Tuning a minibinder against molybdopterin adenylyltransferase

The starting design is a helical minibinder of 79 residues that sits against a mostly helical patch of a bacterial molybdopterin adenylyltransferase. Nothing here was measured: structures and outcomes alike are computed predictions.

Target: MKYFVLTLSDKGFKGEREDISGKVIQELMNKINGKLVGYKILPDDEKLIENELNSLVKKDIDVILTTGGTGLTPRDVTPEATLKVIERRIYGMEIAMIVEALKHTPHGMLSRAIVGIANKTLIINLPGSPKAVKENLNVLLPAIPHAVEKIKGSNVECGK

Starting design: GIKELIREIIEALEALLEEITEERWQRFLRLLRKFLMRYKDPEFERKVKEIVFDGMKNPEDDERFFEQLKELFEEVLAQ

Here is the predicted structure of the unmutated complex.
């Protein structure tokens, strides 16, 4: 299973912050035999994120995991960019993350993370903090291989 | 109370079963978060996860997913 990590962080893009969350994603994806095929940091810019996601979903990538930009501030635009790219939404995975996040903090209600499909690529938004990434992604890990397998074997054609 | 919140959630799921829109989804999410903050039941959480994992057999079948969620909330309301 091939995956790409896309970190959305103004400070990370400027080199002012180490991307610990991106490393946590890689550690967790290794548990389900994920193969990292790319990594990029972008600023919290909706059009840049949209353009990058549109480019990535045309490649041979099974999963794109984003981290950052899912809160309530004006700079939190990852969900809006993601909604412009996905063709179908996986509401169940979004609910699973909300249920898990609320077990750890009442702030779980603040996340606007999207999970969806574009072409044959699964896109998963994750929070910005390393702890929240670990909590949210862990609940999805058992389901990701099944979802990827089903998306690849779907009768939905590449013609959208 | 909690029973009225559950009735609102069922209504929100019925609306999603009629037509999925971002407005209806966001209304459902607001109600769900409110419910989960007040209703702490590990068995309910387990059943939600089962519905999610079963849904990965057909991840694009939204109707089945929302119907299963509605049935779960109807069970909780009947208790």
């Amino acid at each position: 299973m091939k995956y790409f990590v896309l970190t959305l962080s103004d400070k990370g893009f400027k080199g002012e912050r180490e991307d610990i969350s991106g490393k946590v994603i890689q550690e967790l994806m290794n548990k389900i035999n994920g193969k990292l095929v790319g990594y990029k940091i972008l600023p919290d810019d909706e059009k840049l994120i949209e353009n990058e996601l549109n480019s990535l979903v045309k490649k041979d990538i099974d999963v794109i995991l984003t981290t950052g930009g899912t809160g309530l501030t004006p700079r939190d635009v990852t969900p809006e960019a993601t909604l412009k790219v996905i063709e179908r939404r996986i509401y169940g995975m979004e609910i699973a993350m909300i249920v898990e996040a609320l077990k750890h903090t009442p702030h779980g209600m603040l996340s606007r993370a999207i999970v969806g499909i574009a072409n044959k690529t699964l896109i998963i938004n994750l929070p910005g903090s390393p702890k929240a990434v670990k909590e949210n992604l862990n609940v999805l890990l058992p389901a990701i291989p099944h979802a990827v397998e089903k998306i690849k074997g779907s009768n939905v054609e590449c013609g959208k | 109370g909690i029973k009225e919140l559950i009735r609102e959630i069922i209504e929100a799921l019925e609306a999603l079963l009629e037509e999925i829109t971002e407005e209806r989804w966001q209304r459902f999410l607001r109600l769900l978060r409110k419910f989960l903050m007040r209703y702490k039941d590990p068995e309910f959480e387990r059943k939600v996860k089962e519905i999610v994992f079963d849904g990965m057999k057909n991840p694009e079948d939204d109707e089945r997913f929302f119907e299963q969620l509605k049935e779960l909330f109807e069970e909780v309301l009947a208790q």

Below, positions up to 79 belong to the binder and higher numbers to the target. The binder's I20, W25, D62, F65 and F66 gather around the target's Y91, while E22 forms a salt bridge with R89. Binder helix 2 runs along I95, I98 and L102, helix 3 covers M93, A96 and A143, and the loop after it reaches R88 and K150. Each candidate is made from, and compared with, the best design so far, called the parent.

1. Do L to Q at position 32 and K to A at position 49 make a weaker or stronger partner for the target? Prediction: weaker, it appears. On helix 2, L32 rests against the target's I95, a hydrophobic contact that polar glutamine gives up. On helix 3, alanine removes a like-charge encounter with K103, but also the salt bridge to E100. Either loss could matter, and the parent stays.

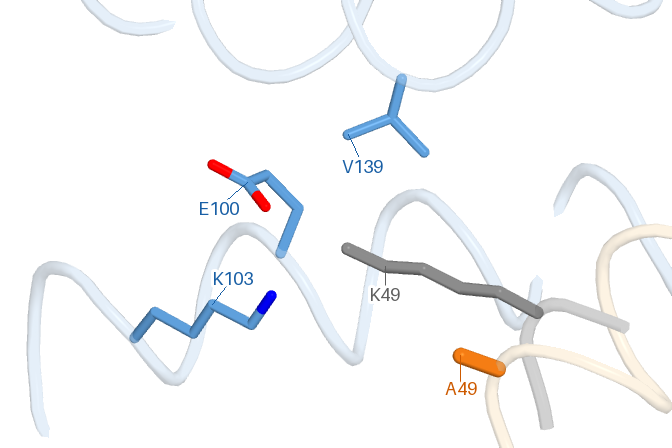
K to A at position 49, with the old side chain gray, the new one orange and target residues E100, K103 and V139 blue. In every panel, a dashed line is a polar contact in that particular model; the discussion ignores those that don't recur across predictions.

2. Do E to D at position 22 and W to L at position 25 undermine what the parent does well? Prediction: yes, severely. The shorter aspartate only grazes R89, losing the salt bridge. Leucine keeps tryptophan's contact with Y91 but not with I95. This end of helix 2 may need a broad ring, though the two effects cannot be separated here.

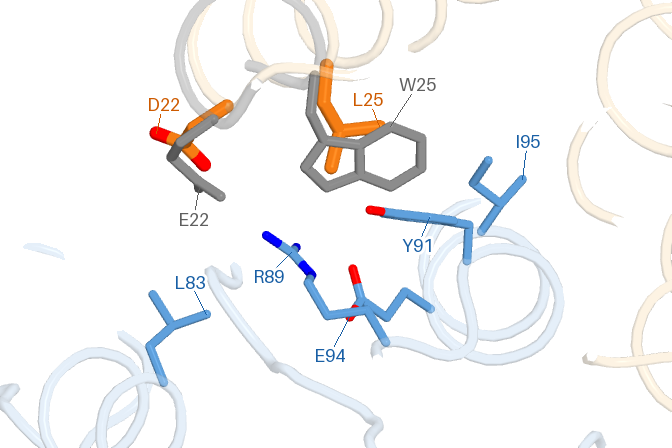
W to L at position 25 and E to D at position 22, beside target R89, Y91, E94 and I95.

3. Does binding survive E to Y at position 22 and K to Q at position 40 intact? Prediction: no, it weakens sharply. Uncharged tyrosine cannot form the salt bridge and merely brushes L83 and R89. Loop residue K40 hardly meets L102 to begin with, and glutamine makes no lasting contact, so position 22 is the likelier cause.

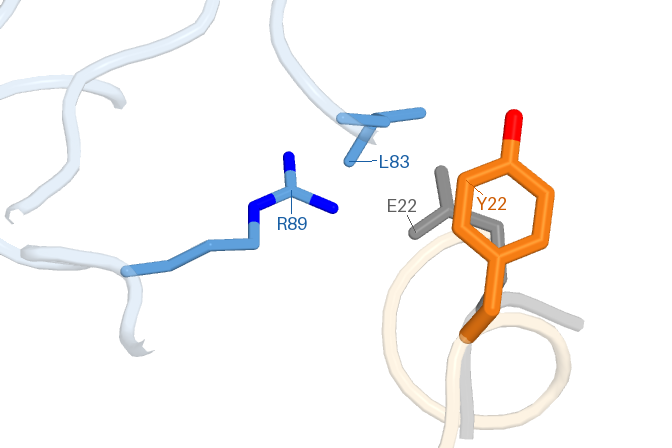
E to Y at position 22, near target L83 and R89.

4. Does binding rise after F to W at position 53 and E to D at position 60? Prediction: yes, it rises. On helix 3, the larger tryptophan covers P142 as well as A143, and the neighboring V52 and M56 gain contacts. Aspartate loses the loop's salt bridge to R88 in this model, and K49 loses its bridge to E100. Broader hydrophobic packing plausibly outweighs those costs. Both mutations pass into the new parent.

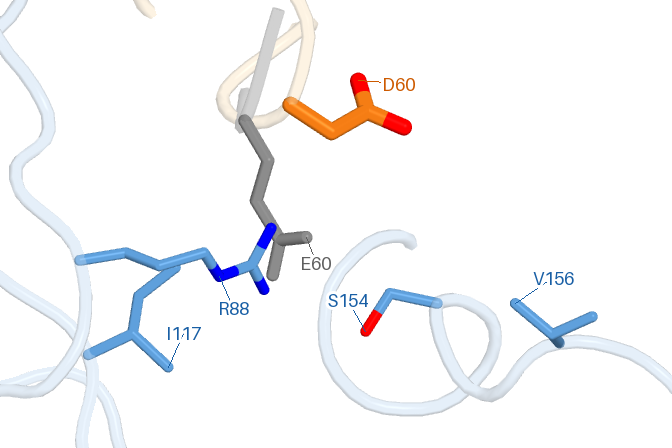
E to D at position 60, with target R88, I117, S154 and V156.

5. With F to Y at position 28 and R to L at position 33, is the binder a weaker or stronger partner? Prediction: weaker. The more polar tyrosine keeps little of phenylalanine's contact with I95. R33 lies against I98 and hydrogen-bonds to the backbone of S111, whereas leucine touches L102 instead. Its side chain cannot donate a hydrogen bond, which may be part of the cost.

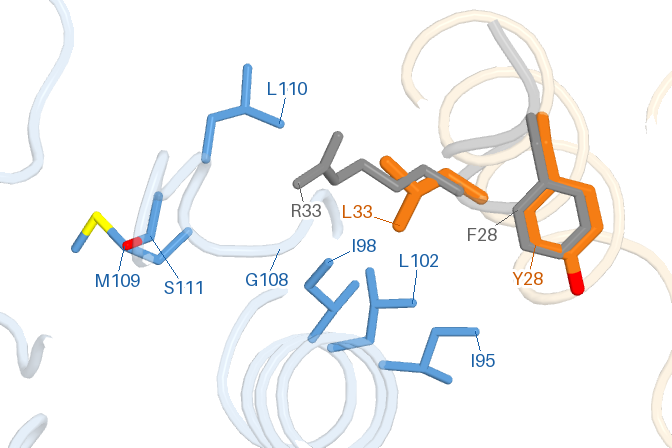
R to L at position 33 and F to Y at position 28, among target I95, I98, L102 and S111.

6. Do W to H at position 53 and L to E at position 69 undercut the parent's strengths? Prediction: yes, badly. Smaller, more polar histidine loses the packing against P142 and A143. Position 69, on helix 4, only skims I95 with either residue, but a charge near that hydrophobic surface may add a penalty.

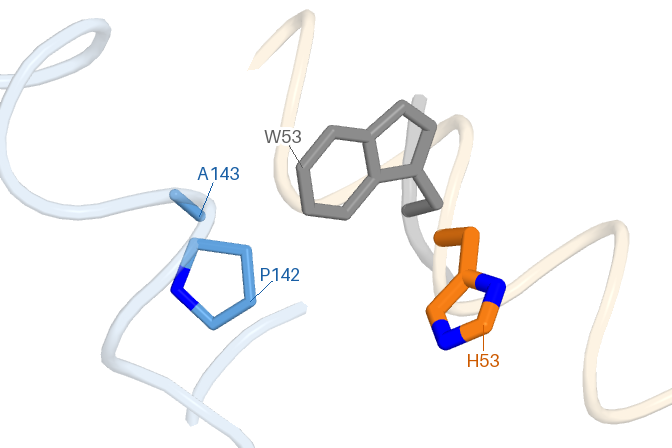
W to H at position 53, with target P142 and A143.

7. Does binding come through I to P at position 20 and W to H at position 25 intact? Prediction: no, it weakens greatly. Both new residues still meet Y91. Histidine also keeps the hydrogen bond that the parent's tryptophan makes to E94, and adds one to R89 while leaving I95. These contacts do not explain so large a drop. Proline may strain the loop, or the smaller ring may bury less surface.

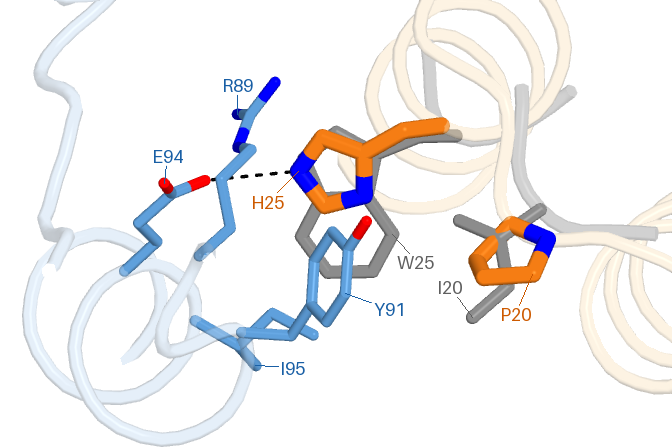
W to H at position 25 and I to P at position 20, with target R89, Y91, E94 and I95.

8. Does binding increase with K to H at position 57 and D to F at position 62? Prediction: no, it falls steeply. Histidine keeps lysine's contact with H146 and adds A143 and a backbone hydrogen bond to K150. On helix 4, however, bulky phenylalanine loses most of aspartate's contact with Y91, and V52 and M56 lose some packing too. That points tentatively to position 62.

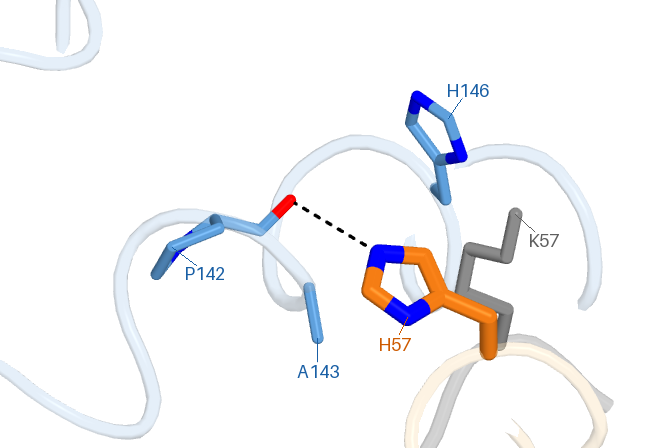
K to H at position 57, near target P142, A143 and H146.

9. Is a candidate with E to R at position 22 and F to R at position 28 a weaker or stronger partner? Prediction: far weaker, it appears. The binder cannot be placed reliably on the target, so its new contacts are unknown. Chemistry suggests two problems: a positive charge facing R89, and another replacing the ring that lies against I95.

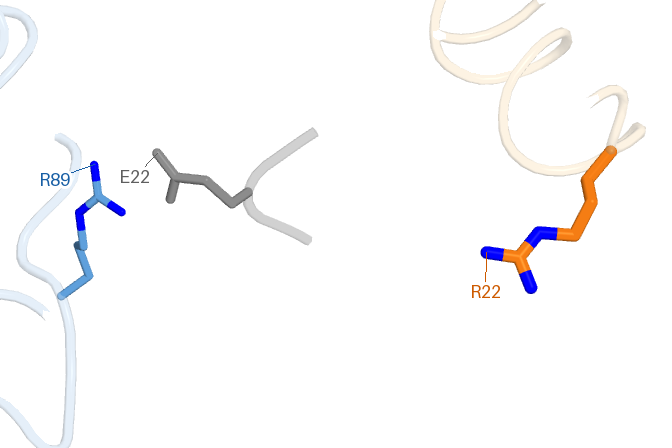
E to R at position 22 near target R89, with the candidate laid onto the parent's pose.

10. Do E to R at position 22 and F to W at position 66 undermine the parent's hold? Prediction: yes, by a wide margin. Arginine gives up the R89 salt bridge and only grazes L83. Tryptophan meets Y91 as phenylalanine does, but W25 loses its hydrogen bond to E94. The charge reversal is the natural suspect, although extra bulk on helix 4 could contribute.

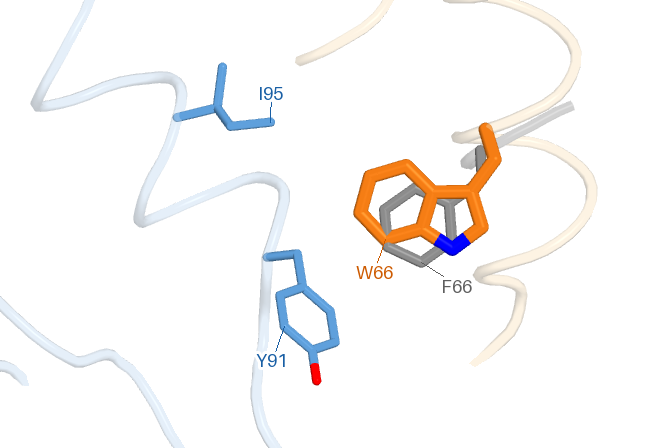
F to W at position 66, beside target Y91 and I95.

11. Does binding withstand R to H at position 33 and L to H at position 36? Prediction: no, it weakens. H33 touches L102 and L110 in place of arginine's I98 contact and S111 hydrogen bond. H36 still meets L102, but F28, L32 and V52 all come away from I95. Like leucine, histidine at 33 seems to lack the reach to bond with the target's backbone.

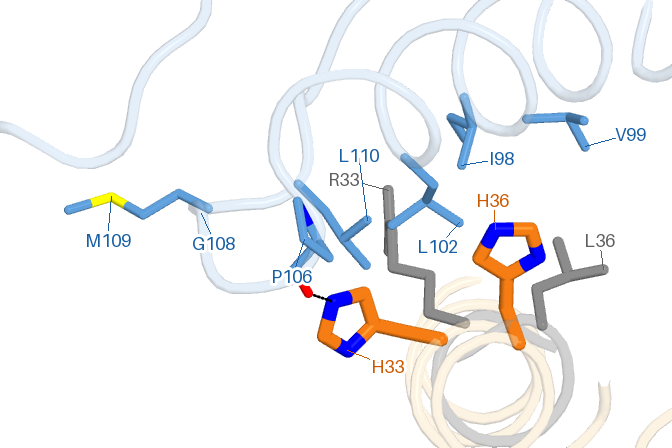
R to H at position 33 and L to H at position 36, among target I98, V99, L102 and L110.

12. Does binding strengthen after I to L at position 20 and M to F at position 56? Prediction: no, it falls. Leucine preserves the Y91 contact. In the parent, methionine fits among G92, M93, A96 and A143. Phenylalanine retains M93 and A143 and gains a backbone hydrogen bond to H146, but nearby V52 and P59 lose packing. A rigid ring may suit this hollow less than a flexible chain.

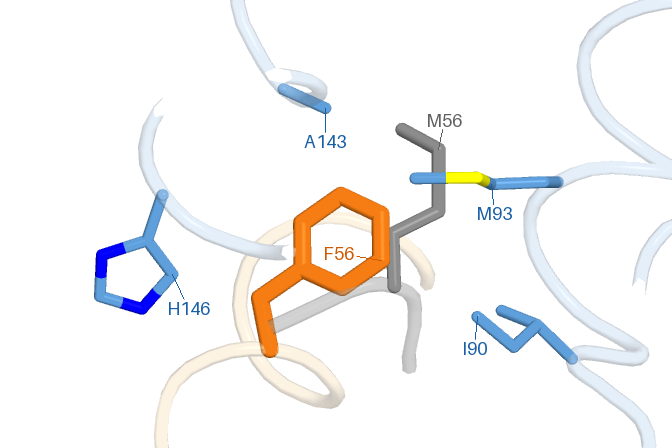
M to F at position 56 with target I90, M93, A143 and H146, the parent laid onto the new pose.

13. Do V to F at position 48 and K to E at position 57 yield a weaker or stronger partner? Prediction: apparently neither. Phenylalanine reaches from helix 3 to I95 and V99, where valine makes no lasting contact. Glutamate stays against H146 and adds a backbone hydrogen bond to K150. Meanwhile F28 leaves I95 and P59 leaves K150, perhaps cancelling the gains. Neither mutation is kept.

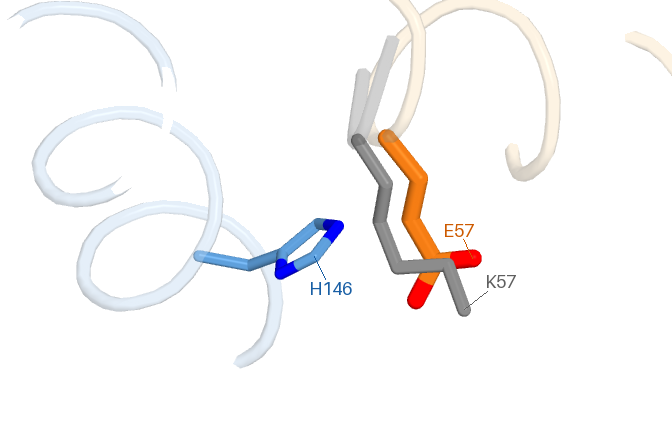
K to E at position 57, beside target H146.

14. Do W to Y at position 25 and P to I at position 59 erode what the parent does well? Prediction: no, they build on it. Tyrosine retains the Y91 contact and E94 hydrogen bond, and leans on R89 instead of I95. Isoleucine keeps proline's contacts with I90 and K150, adding A147 and a backbone hydrogen bond to R88. A better-seated loop may explain the gain, though neither mutation is tested alone. F28, L32 and V52 all leave I95, so those contacts look dispensable here. This candidate becomes the parent.

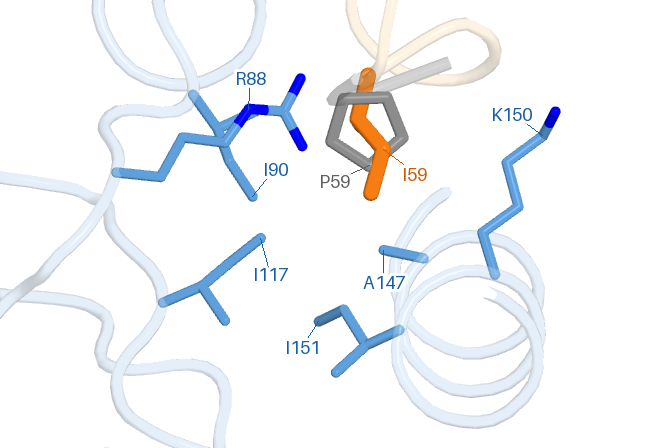
P to I at position 59, among target R88, I90, A147 and K150.

15. Does binding survive E to D at position 22 and K to M at position 57? Prediction: yes, intact. Unlike in candidate 2, aspartate holds the R89 salt bridge, possibly helped by having tyrosine rather than leucine at 25. Methionine stays against H146, adding a backbone hydrogen bond there and a contact with A143, to no clear benefit. The parent stays.

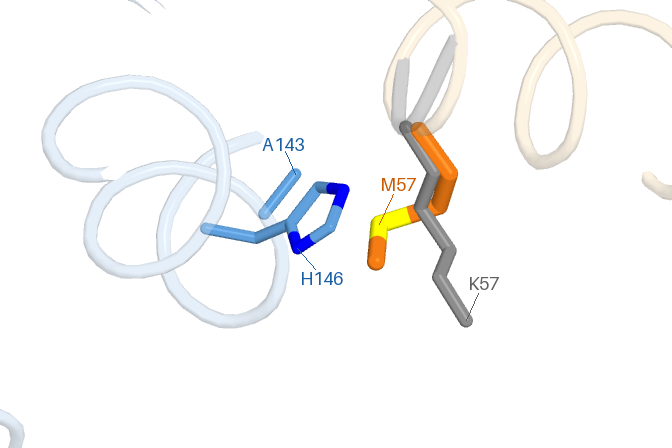
K to M at position 57, with target A143 and H146.

16. Does binding rise after E to D at position 22 and E to A at position 50? Prediction: no, it stays flat. Aspartate again pairs with R89, suggesting that either acid serves in this parent. Position 50, on helix 3, has no lasting contact with either side chain. Neither mutation is carried forward.

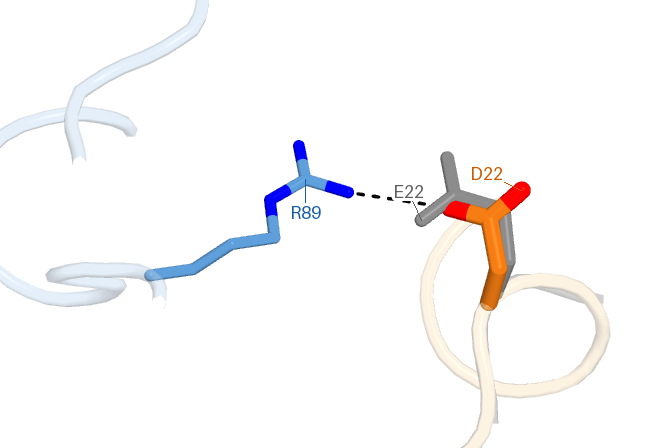
E to D at position 22, beside target R89.

The best design overall is candidate 14, predicted to be a far better binder than the start, with a confidently modelled interface. It carries W to Y at position 25, F to W at position 53, P to I at position 59 and E to D at position 60. In this complex, D60 does form a salt bridge with R88.

Final design: GIKELIREIIEALEALLEEITEERYQRFLRLLRKFLMRYKDPEFERKVKEIVWDGMKNIDDDERFFEQLKELFEEVLAQ

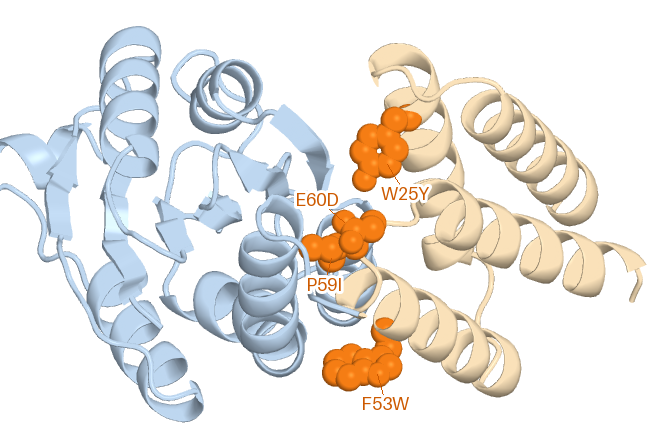
The whole final complex, with the target pale blue, the binder pale orange and side chains that differ from the start as orange spheres.

So what does this target want? Mutations come in pairs here, so preferences at single positions are inferences. Around the target's R89, Y91 and E94, the predictions favor an acid at binder position 22 and a large, hydrogen-bonding aromatic at 25, with I20, D62, F65 and F66 enclosing Y91. Further along helix 2, they favor arginine at 33 to reach the S111 backbone. On helix 3 and the following loop, they favor hydrophobic side chains shaped to the surface: broad tryptophan at 53 over P142 and A143, flexible methionine at 56 among M93, A96 and A143, and isoleucine at 59 against I90 and A147.

Positions 48, 50 and 57 appear to tolerate change, and extra contacts alone do not ensure better predicted binding. The predictions argue against losing the acid at 22, placing leucine or histidine at 25, shrinking 53 to histidine, shortening 33, putting phenylalanine at 56 or 62, and adding polar or charged groups at 28, 32 or 69, beside the target's I95.